# Antibody swaps against SdhE

The target is FAD assembly factor SdhE from Methylomagnum ishizawai.

Target sequence: MLSARQRWLCRRGMRELDLLIGRYLAQGYATAPPAEQRAFQRLLELQDDELWHYLGGGPLPEEAELAALIRKLQNLPPAPA

Starting antibody Fv, with each chain numbered sequentially: VH: EVQLLESGGDLIQPGGSLRLSCAASGVDELNNIMSWVRQAPGKGLEWVSIIFFLDLTFYADSVKGRFTISRDNSKNTLYLQMHSLRAEDTAVYYCARIFTPDESDVWGKGTTVTVSS VL: DIVMTQSPSFLSASVGDRVTITCRASQGIRNSLAWYQQKPGKAPKLLIQAANKLQSGVPSRFSGSGSGTEFTLTISSLQPEDFATYYCQQIYSNRRTFGQGTKVEIK

Structure prediction before any mutation:
Amino acid sequence: MLSARQRWLCRRGMRELDLLIGRYLAQGYATAPPAEQRAFQRLLELQDDELWHYLGGGPLPEEAELAALIRKLQNLPPAPA
Amino acid sequence: EVQLLESGGDLIQPGGSLRLSCAASGVDELNNIMSWVRQAPGKGLEWVSIIFFLDLTFYADSVKGRFTISRDNSKNTLYLQMHSLRAEDTAVYYCARIFTPDESDVWGKGTTVTVSS
Amino acid sequence: DIVMTQSPSFLSASVGDRVTITCRASQGIRNSLAWYQQKPGKAPKLLIQAANKLQSGVPSRFSGSGSGTEFTLTISSLQPEDFATYYCQQIYSNRRTFGQGTKVEIK
Repeated sequence: MLSARQRWLCRRGMRELDLLIGRYLAQGYATAPPAEQRAFQRLLELQDDELWHYLGGGPLPEEAELAALIRKLQNLPPAPA
Repeated sequence: EVQLLESGGDLIQPGGSLRLSCAASGVDELNNIMSWVRQAPGKGLEWVSIIFFLDLTFYADSVKGRFTISRDNSKNTLYLQMHSLRAEDTAVYYCARIFTPDESDVWGKGTTVTVSS
Repeated sequence: DIVMTQSPSFLSASVGDRVTITCRASQGIRNSLAWYQQKPGKAPKLLIQAANKLQSGVPSRFSGSGSGTEFTLTISSLQPEDFATYYCQQIYSNRRTFGQGTKVEIK
């Protein structure tokens, strides 16, 4: 249940982030637990360099739910055949 | 617990091709961030290539267009396909699973590629 | 590419000395810097990630500091097993470049 603003924030302008966010929206967001959905909404508010820093193996954020989501995004399964 | 073992290094003439393999053990899937790093004799470490989640790949300028990083999760194996080899590609090639905040890095012991006439 | 420049390239020191190695990035990399130790014939070993986070099993005489463009690795009291080459690496960008290395030699 993303707002119009949140859907707009899914377009990052960084190819790597656009691919990752698109994959997660297609595969996981709608069926994710409410805590994970809230974490994703907070993730959309991050700047691109900050988000990529976390995803690329940098130190995780202190918020446990956001940290857990970042770990999940790092391990998303490949697209269905 | 995780171990990496490189293979496929050889002596080859300029212009030749080689495929390096990096077999992982102690993991269920090879879906972490993985990298190839090389070290020419007597020289420093040089980052060569990286593969991220969703198989997003990036290359050093010195190898772009000639090398291809890939992985086969069914075999827990990372590959480096090398084409159009040059003398300056002579090095020990290390495969590495990149550290995370929760886990330290893992490196193989290296495989040697020698490109000479 | 983000250029990582280490200083000094060579360092001669005695056991017990305090050793400081500097790594400079050509642009800001926040705290996305790792330090590695490499001994001859061996693979590199991660010492520090996130500029200052010491890895498990690494002696407490090793420490890291810095952010942005300037980073240091400090060995508070050099031990015989610390004679090695040290590398910084930025992990800020996808193109994970290393510094040129600092060889720490016995005086």

All structures here are computer models, and the effects on binding are predicted from them rather than measured.

1. What does heavy Phe53→Val/Ile98→Tyr, in CDR-H2 and CDR-H3, do to the starting design? The mutant is predicted to be deleterious. One aromatic ring is removed and another added, but neither design docks reliably, so contacts cannot explain the result. The starting design remains the baseline.

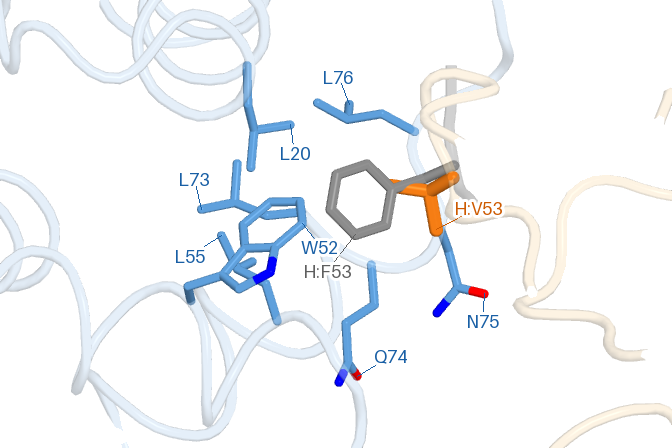
Heavy Phe53→Val is shown with the old side chain gray, the new one orange, and target residues including Leu20, Trp52 and Leu55 blue. Only one of the repeated predictions is pictured each time, with dashes for its possible hydrogen bonds; a bond that most other predictions lack is treated as absent in the text.

2. How does light Arg30→Asn/Ile91→Thr fare? Its predicted effect is negative. CDR-L1 gives up a positive charge and CDR-L3 some hydrophobic surface, but the antibody's placement is still too uncertain to show which matters. Neither swap is kept.

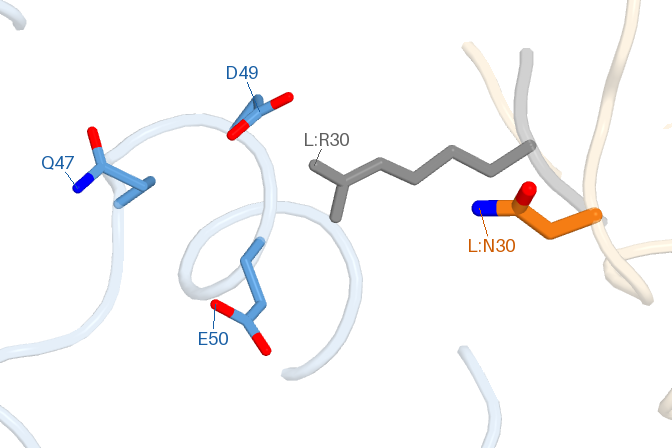
Light Arg30→Asn appears with target Gln47, Asp49 and Glu50.

3. What follows from heavy Glu29→Ser/Phe58→Tyr together with light Ser32→Tyr? The combination is computed to be favorable and becomes the baseline. A well-defined complex emerges, in which the new hydroxyl of heavy Tyr58 in CDR-H2 can hydrogen-bond to target Glu16. Light Tyr32 in CDR-L1 rests against target His53, Gly58 and Pro59, while heavy Ser29 in CDR-H1 makes no consistent contact. Both tyrosines plausibly help, though the three swaps cannot be credited separately.

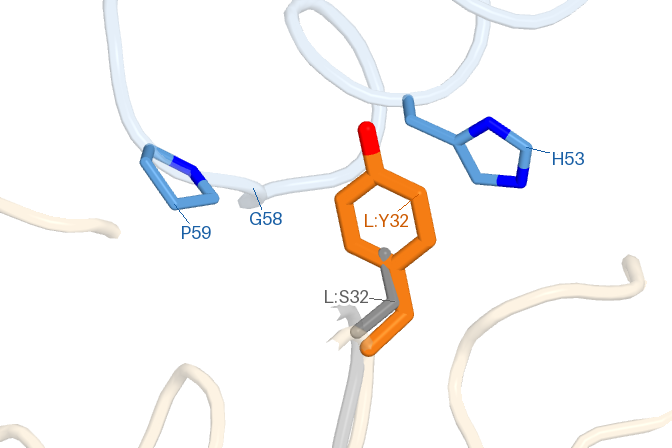
Light Ser32→Tyr is drawn with target His53, Gly58 and Pro59.

4. What is the effect of heavy Leu54→Met in CDR-H2? It is predicted to be neutral. Like leucine, methionine lies against target Leu19, Leu20 and Arg23, suggesting that either hydrophobic chain suits this patch. Elsewhere, heavy Pro101 picks up target Pro59, while light Tyr32 lets go of target Gly58 and Pro59. The baseline keeps leucine.

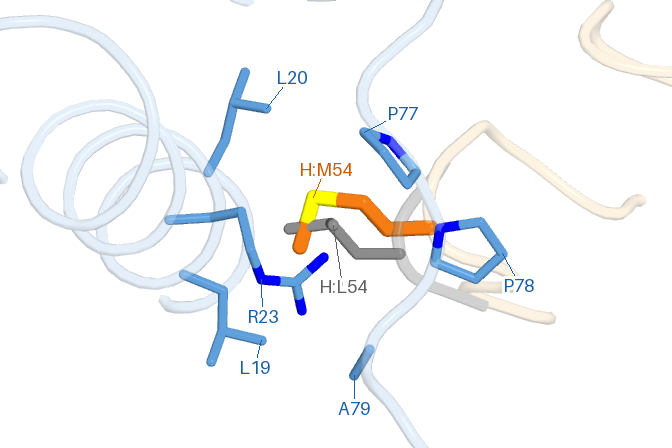
Target Leu19, Leu20 and Arg23 accompany heavy Leu54→Met.

5. How does the neighboring swap, heavy Asp55→Thr, turn out? It is computed to be strongly unfavorable and is dropped. The aspartate has no stable contact with the target, yet the mutant no longer docks convincingly. Direct contacts do not explain this; aspartate may help shape the CDR-H2 turn.

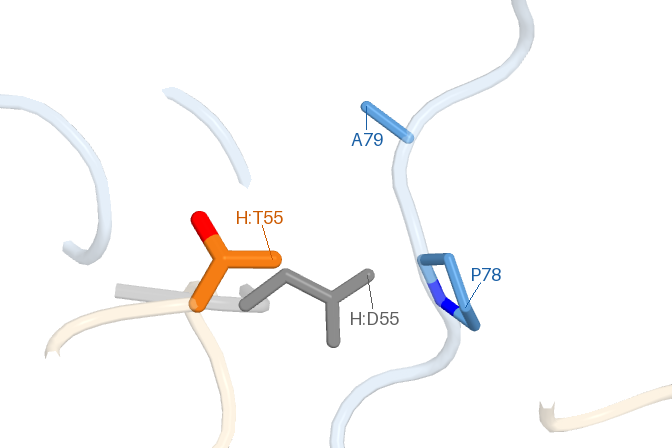
Heavy Asp55→Thr appears with target Pro78 and Ala79.

6. What happens with heavy Leu54→Val/Pro101→Ile plus light Tyr92→Ser? The predicted effect is strongly negative, and the baseline stands. Beforehand, heavy Leu54 meets target Leu19, Leu20 and Arg23, and heavy Pro101 in CDR-H3 meets target Leu60. Light Tyr92 in CDR-L3 lies against target His53 and hydrogen-bonds to it through its own backbone. The mutant has no dependable placement, perhaps because shorter side chains and the loss of a rigid proline loosen several contacts at once.

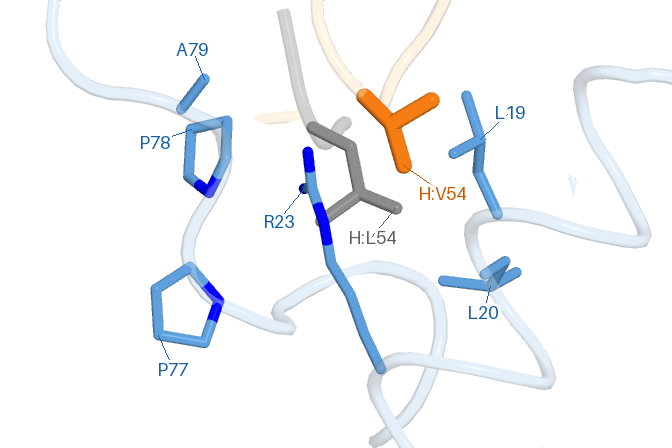
Heavy Leu54→Val is shown with target Leu19, Leu20 and Arg23.

7. What does heavy Leu56→Phe do in CDR-H2? This swap is predicted to be beneficial and is carried forward. Leucine touches only target Glu16, whereas phenylalanine also reaches target Leu19. The larger ring probably buries more nonpolar surface along this target helix.

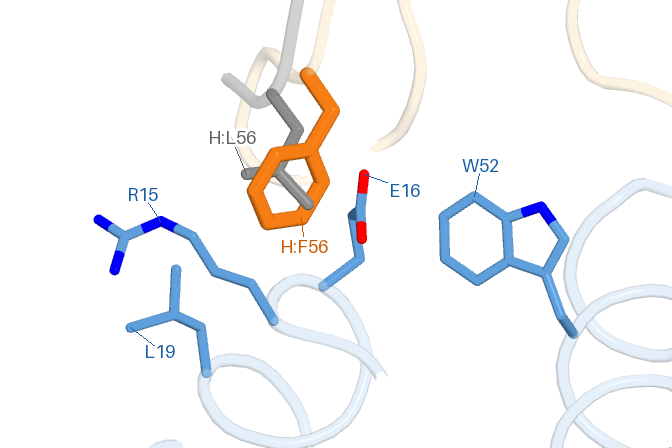
Target Arg15, Glu16, Leu19 and Trp52 are drawn around heavy Leu56→Phe.

8. How does heavy Phe52→Met combine with light Asn94→Lys? The predicted effect is positive, making this mutant the baseline. Heavy Met52 in CDR-H2 preserves the packing against target Trp52. In CDR-L3, light Lys94 also stays against that tryptophan, but trades asparagine's hydrogen bond to it for a salt bridge with target Glu16. Heavy Asn31 and Asn32 gain hydrogen bonds to target Asn75. The new charge pair is a plausible cause, although neither swap is tested alone.

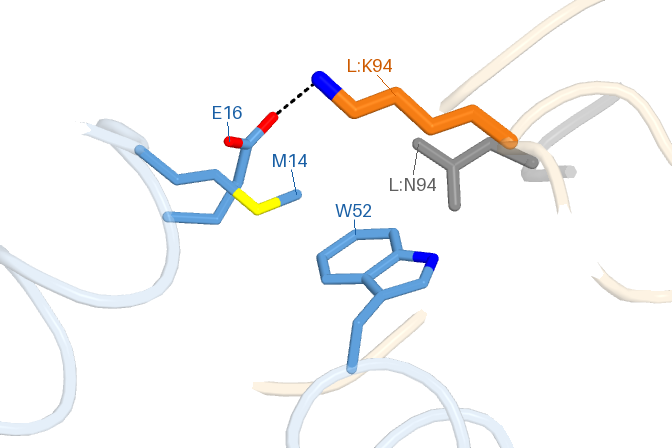
Light Asn94→Lys appears with target Met14, Glu16 and Trp52.

9. What comes of heavy Asp102→Glu with light Arg96→Ile? The pair is computed to be highly unfavorable and is discarded. Heavy Glu102 in CDR-H3 retains the salt bridge to target Arg71. Light Arg96 in CDR-L3 hydrogen-bonds to the backbone of target Gly56, which isoleucine's side chain cannot do, and the position loses steady contact. That loss is the more visible explanation, but the longer acid may also contribute.

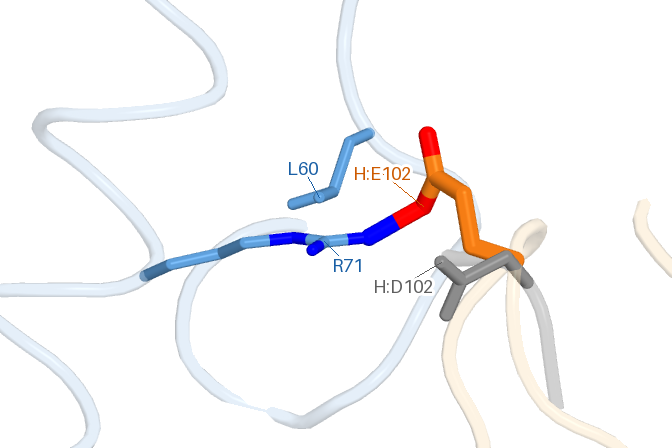
Heavy Asp102→Glu is drawn with target Leu60 and Arg71.

10. Where does heavy Met52→Trp/Pro101→Glu with light Tyr32→Ser lead? The mutant is predicted to be strongly deleterious, so the baseline holds. Heavy Trp52 keeps target Trp52 and adds target Gly56. Heavy Glu101 keeps target Leu60, adding a hydrogen bond to its backbone and contact with target Pro59. However, light Ser32 loses tyrosine's hydrogen bond to target Asp49 and only grazes target His53. Heavy Phe53, Asp55 and Tyr58 also part from target Glu16, Pro78 and Trp52, respectively. The losses apparently outweigh the gains.

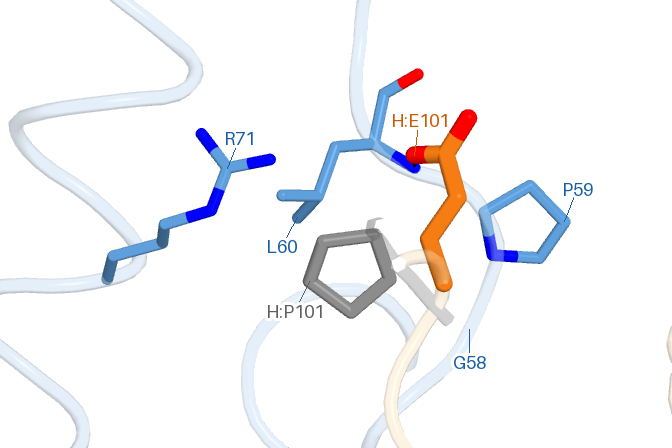
Target Gly58, Pro59, Leu60 and Arg71 accompany heavy Pro101→Glu.

11. What about heavy Leu54→Arg/Asp55→Lys? The predicted effect is sharply negative, and neither swap is retained. In the baseline, these positions touch target Leu20 and Pro78, respectively; the mutant settles into no clear binding mode. Two long, positive side chains may be poorly suited to a largely nonpolar patch near target Arg23.

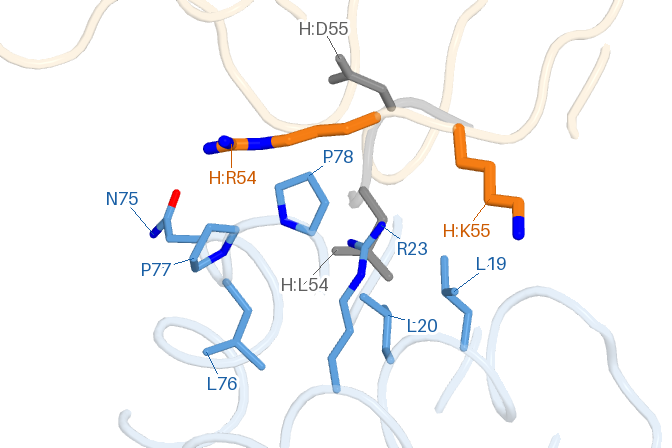
Heavy Leu54→Arg/Asp55→Lys is shown with target Leu20, Arg23, Leu76 and Pro78.

12. How does heavy Phe56→Tyr compare with the baseline? It is computed to be unfavorable, so phenylalanine stays. The ring still meets target Glu16 but leaves target Leu19, and heavy Asn32 loses its hydrogen bond to target Asn75. The added hydroxyl may be awkward to accommodate on this partly nonpolar surface.

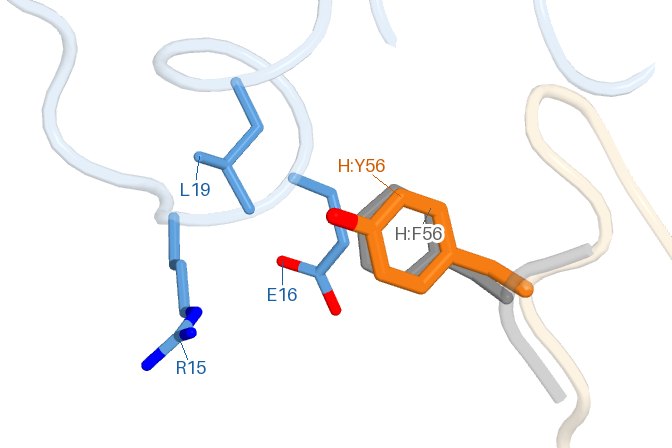
Heavy Phe56→Tyr appears with target Arg15, Glu16 and Leu19.

13. What results from heavy Leu54→Arg with light Ile91→Leu/Lys94→Phe? This mutant is predicted to be severely deleterious and is set aside. In the baseline, heavy Leu54 contacts target Leu20, light Ile91 contacts target His53, and light Lys94 engages target Glu16 and Trp52. The mutant cannot be placed reliably. Putting a charge at a hydrophobic contact while removing a salt-bridge partner could account for this, though individual effects are unresolved.

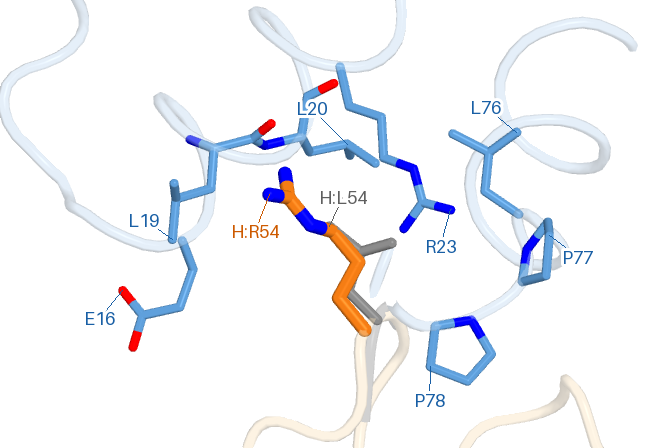
Heavy Leu54→Arg is overlaid on the earlier design's pose, with target Leu19, Leu20 and Arg23.

14. How does the design respond to heavy Phe53→Asn/Thr100→Ser? The predicted effect is strongly negative, leaving the baseline unchanged. Heavy Phe53 nestles among target Glu16, Leu20, Trp52, Leu55 and Gln74; asparagine retains only Gln74, hydrogen-bonding to its backbone. In CDR-H3, heavy Thr100 merely brushes target Gly57, Gly58 and Leu60, and serine has no lasting contact. Heavy Asn31 and Asn32 also release target Asn75. Vacating the ring's hydrophobic pocket is probably the main cost.

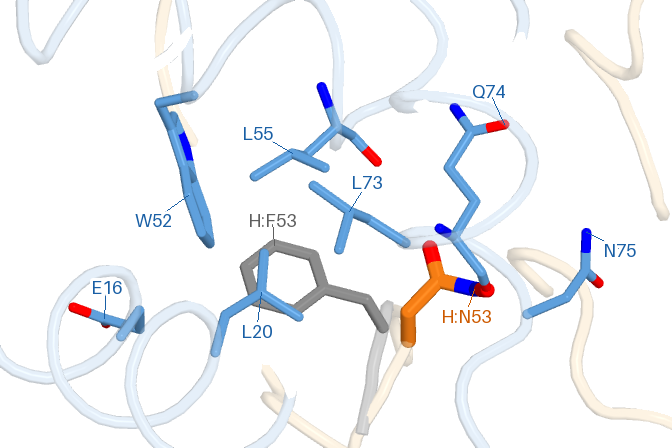
Heavy Phe53→Asn is drawn with target Glu16, Leu20, Trp52, Leu55 and Gln74.

15. What does heavy Tyr58→His/Thr100→Ser do? It is computed to be favorable and becomes the baseline. Tyrosine's hydrogen bond to target Glu16 and packing against target Trp52 give way to glancing histidine contacts. Heavy Ser100 again loses threonine's faint contacts, and the bonds to target Asn75 again disappear. The contacts do not explain the gain, but tolerance of serine here points to heavy Phe53→Asn as the previous mutant's problem.

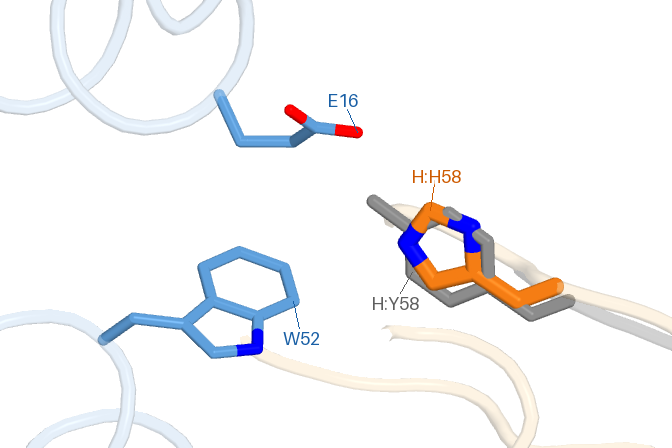
Target Glu16 and Trp52 accompany heavy Tyr58→His.

16. What is the consequence of light Arg30→Ser? The swap is predicted to be neutral, and the baseline keeps arginine. Arginine lies against target Asp49 and forms a salt bridge with it, whereas serine makes no regular contact. The charge pair may be worth little because water competes for both partners.

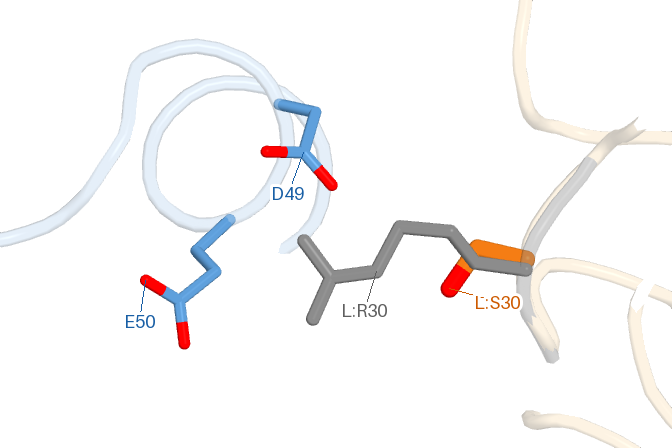
Light Arg30→Ser appears with target Asp49 and Glu50.

17. How does heavy Phe56→Tyr behave in the present baseline? Its predicted effect is again negative, and it is not adopted. This time both rings touch target Glu16 and Leu19, so losing Leu19 cannot explain both results. A cost of partly burying the hydroxyl would fit both, although the contacts do not establish it.

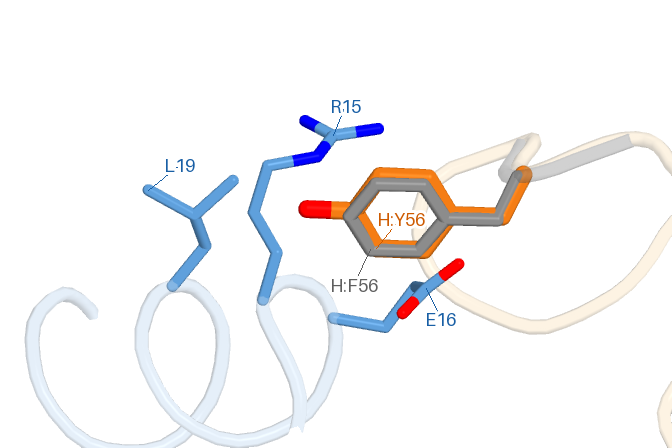
Heavy Phe56→Tyr is shown beside target Arg15, Glu16 and Leu19.

18. What happens with heavy Leu54→Ala/His58→Tyr? The mutant is computed to be highly unfavorable and is dropped. Leucine packs against target Leu20 and Leu76, while alanine scarcely reaches target Leu76 and Pro78. Heavy Tyr58 regains its hydrogen bond to target Glu16 and its packing against target Trp52. Since earlier baselines accommodate that tyrosine, lost hydrophobic bulk at heavy position 54 is the likelier main cause.

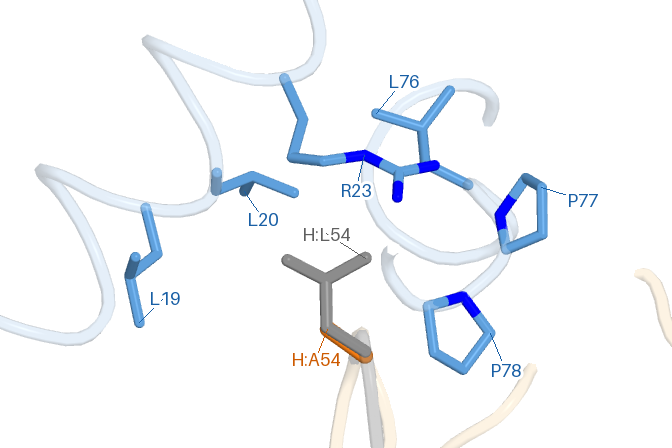
Heavy Leu54→Ala is drawn with target Leu20, Leu76 and Pro78.

The best design overall is mutant 15, which has a confidently modelled interface and is predicted to be far more favorable than the start. It carries heavy Glu29→Ser/Phe52→Met/Leu56→Phe/Phe58→His/Thr100→Ser and light Ser32→Tyr/Asn94→Lys.

Its sequence is: VH: EVQLLESGGDLIQPGGSLRLSCAASGVDSLNNIMSWVRQAPGKGLEWVSIIMFLDFTHYADSVKGRFTISRDNSKNTLYLQMHSLRAEDTAVYYCARIFSPDESDVWGKGTTVTVSS VL: DIVMTQSPSFLSASVGDRVTITCRASQGIRNYLAWYQQKPGKAPKLLIQAANKLQSGVPSRFSGSGSGTEFTLTISSLQPEDFATYYCQQIYSKRRTFGQGTKVEIK

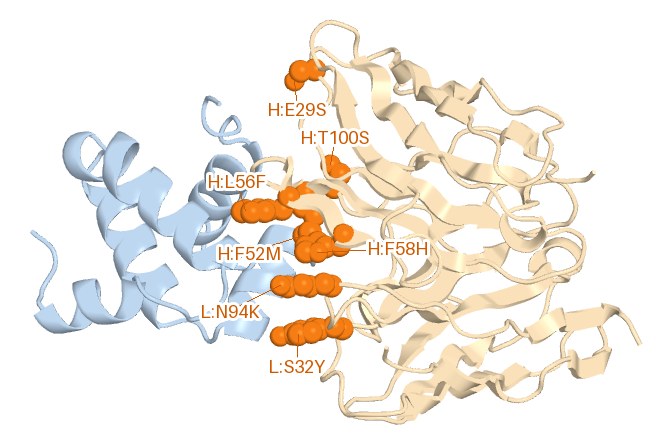
The final complex shows the target in pale blue, the antibody in pale orange, and side chains that differ from the start as orange spheres.

Against this target, the predictions favor a hydrophobic CDR-H2. That means heavy Phe53 among target Leu20, Trp52 and Leu55, leucine or methionine at heavy 54 against target Leu20, and heavy Phe56 reaching target Leu19. Heavy Met52 against target Trp52 and heavy Pro101 against target Leu60 extend the nonpolar contact.

Around this core, the favored design pairs light Lys94 with target Glu16, heavy Asp102 with target Arg71, and light Arg96 with the backbone of target Gly56. Light Tyr32 offers a ring to target His53 and a hydrogen bond to target Asp49. Support for these residues, and for heavy Met52, His58, Ser100 and Pro101, comes from combined swaps, while the salt bridge of light Arg30 appears dispensable.

The predictions argue against threonine in place of heavy Asp55 and tyrosine at heavy 56. With less certainty about individual swaps, they also disfavor shrinking heavy Phe53, placing a small or positively charged residue at heavy 54, and giving up light Tyr32, Lys94 or Arg96.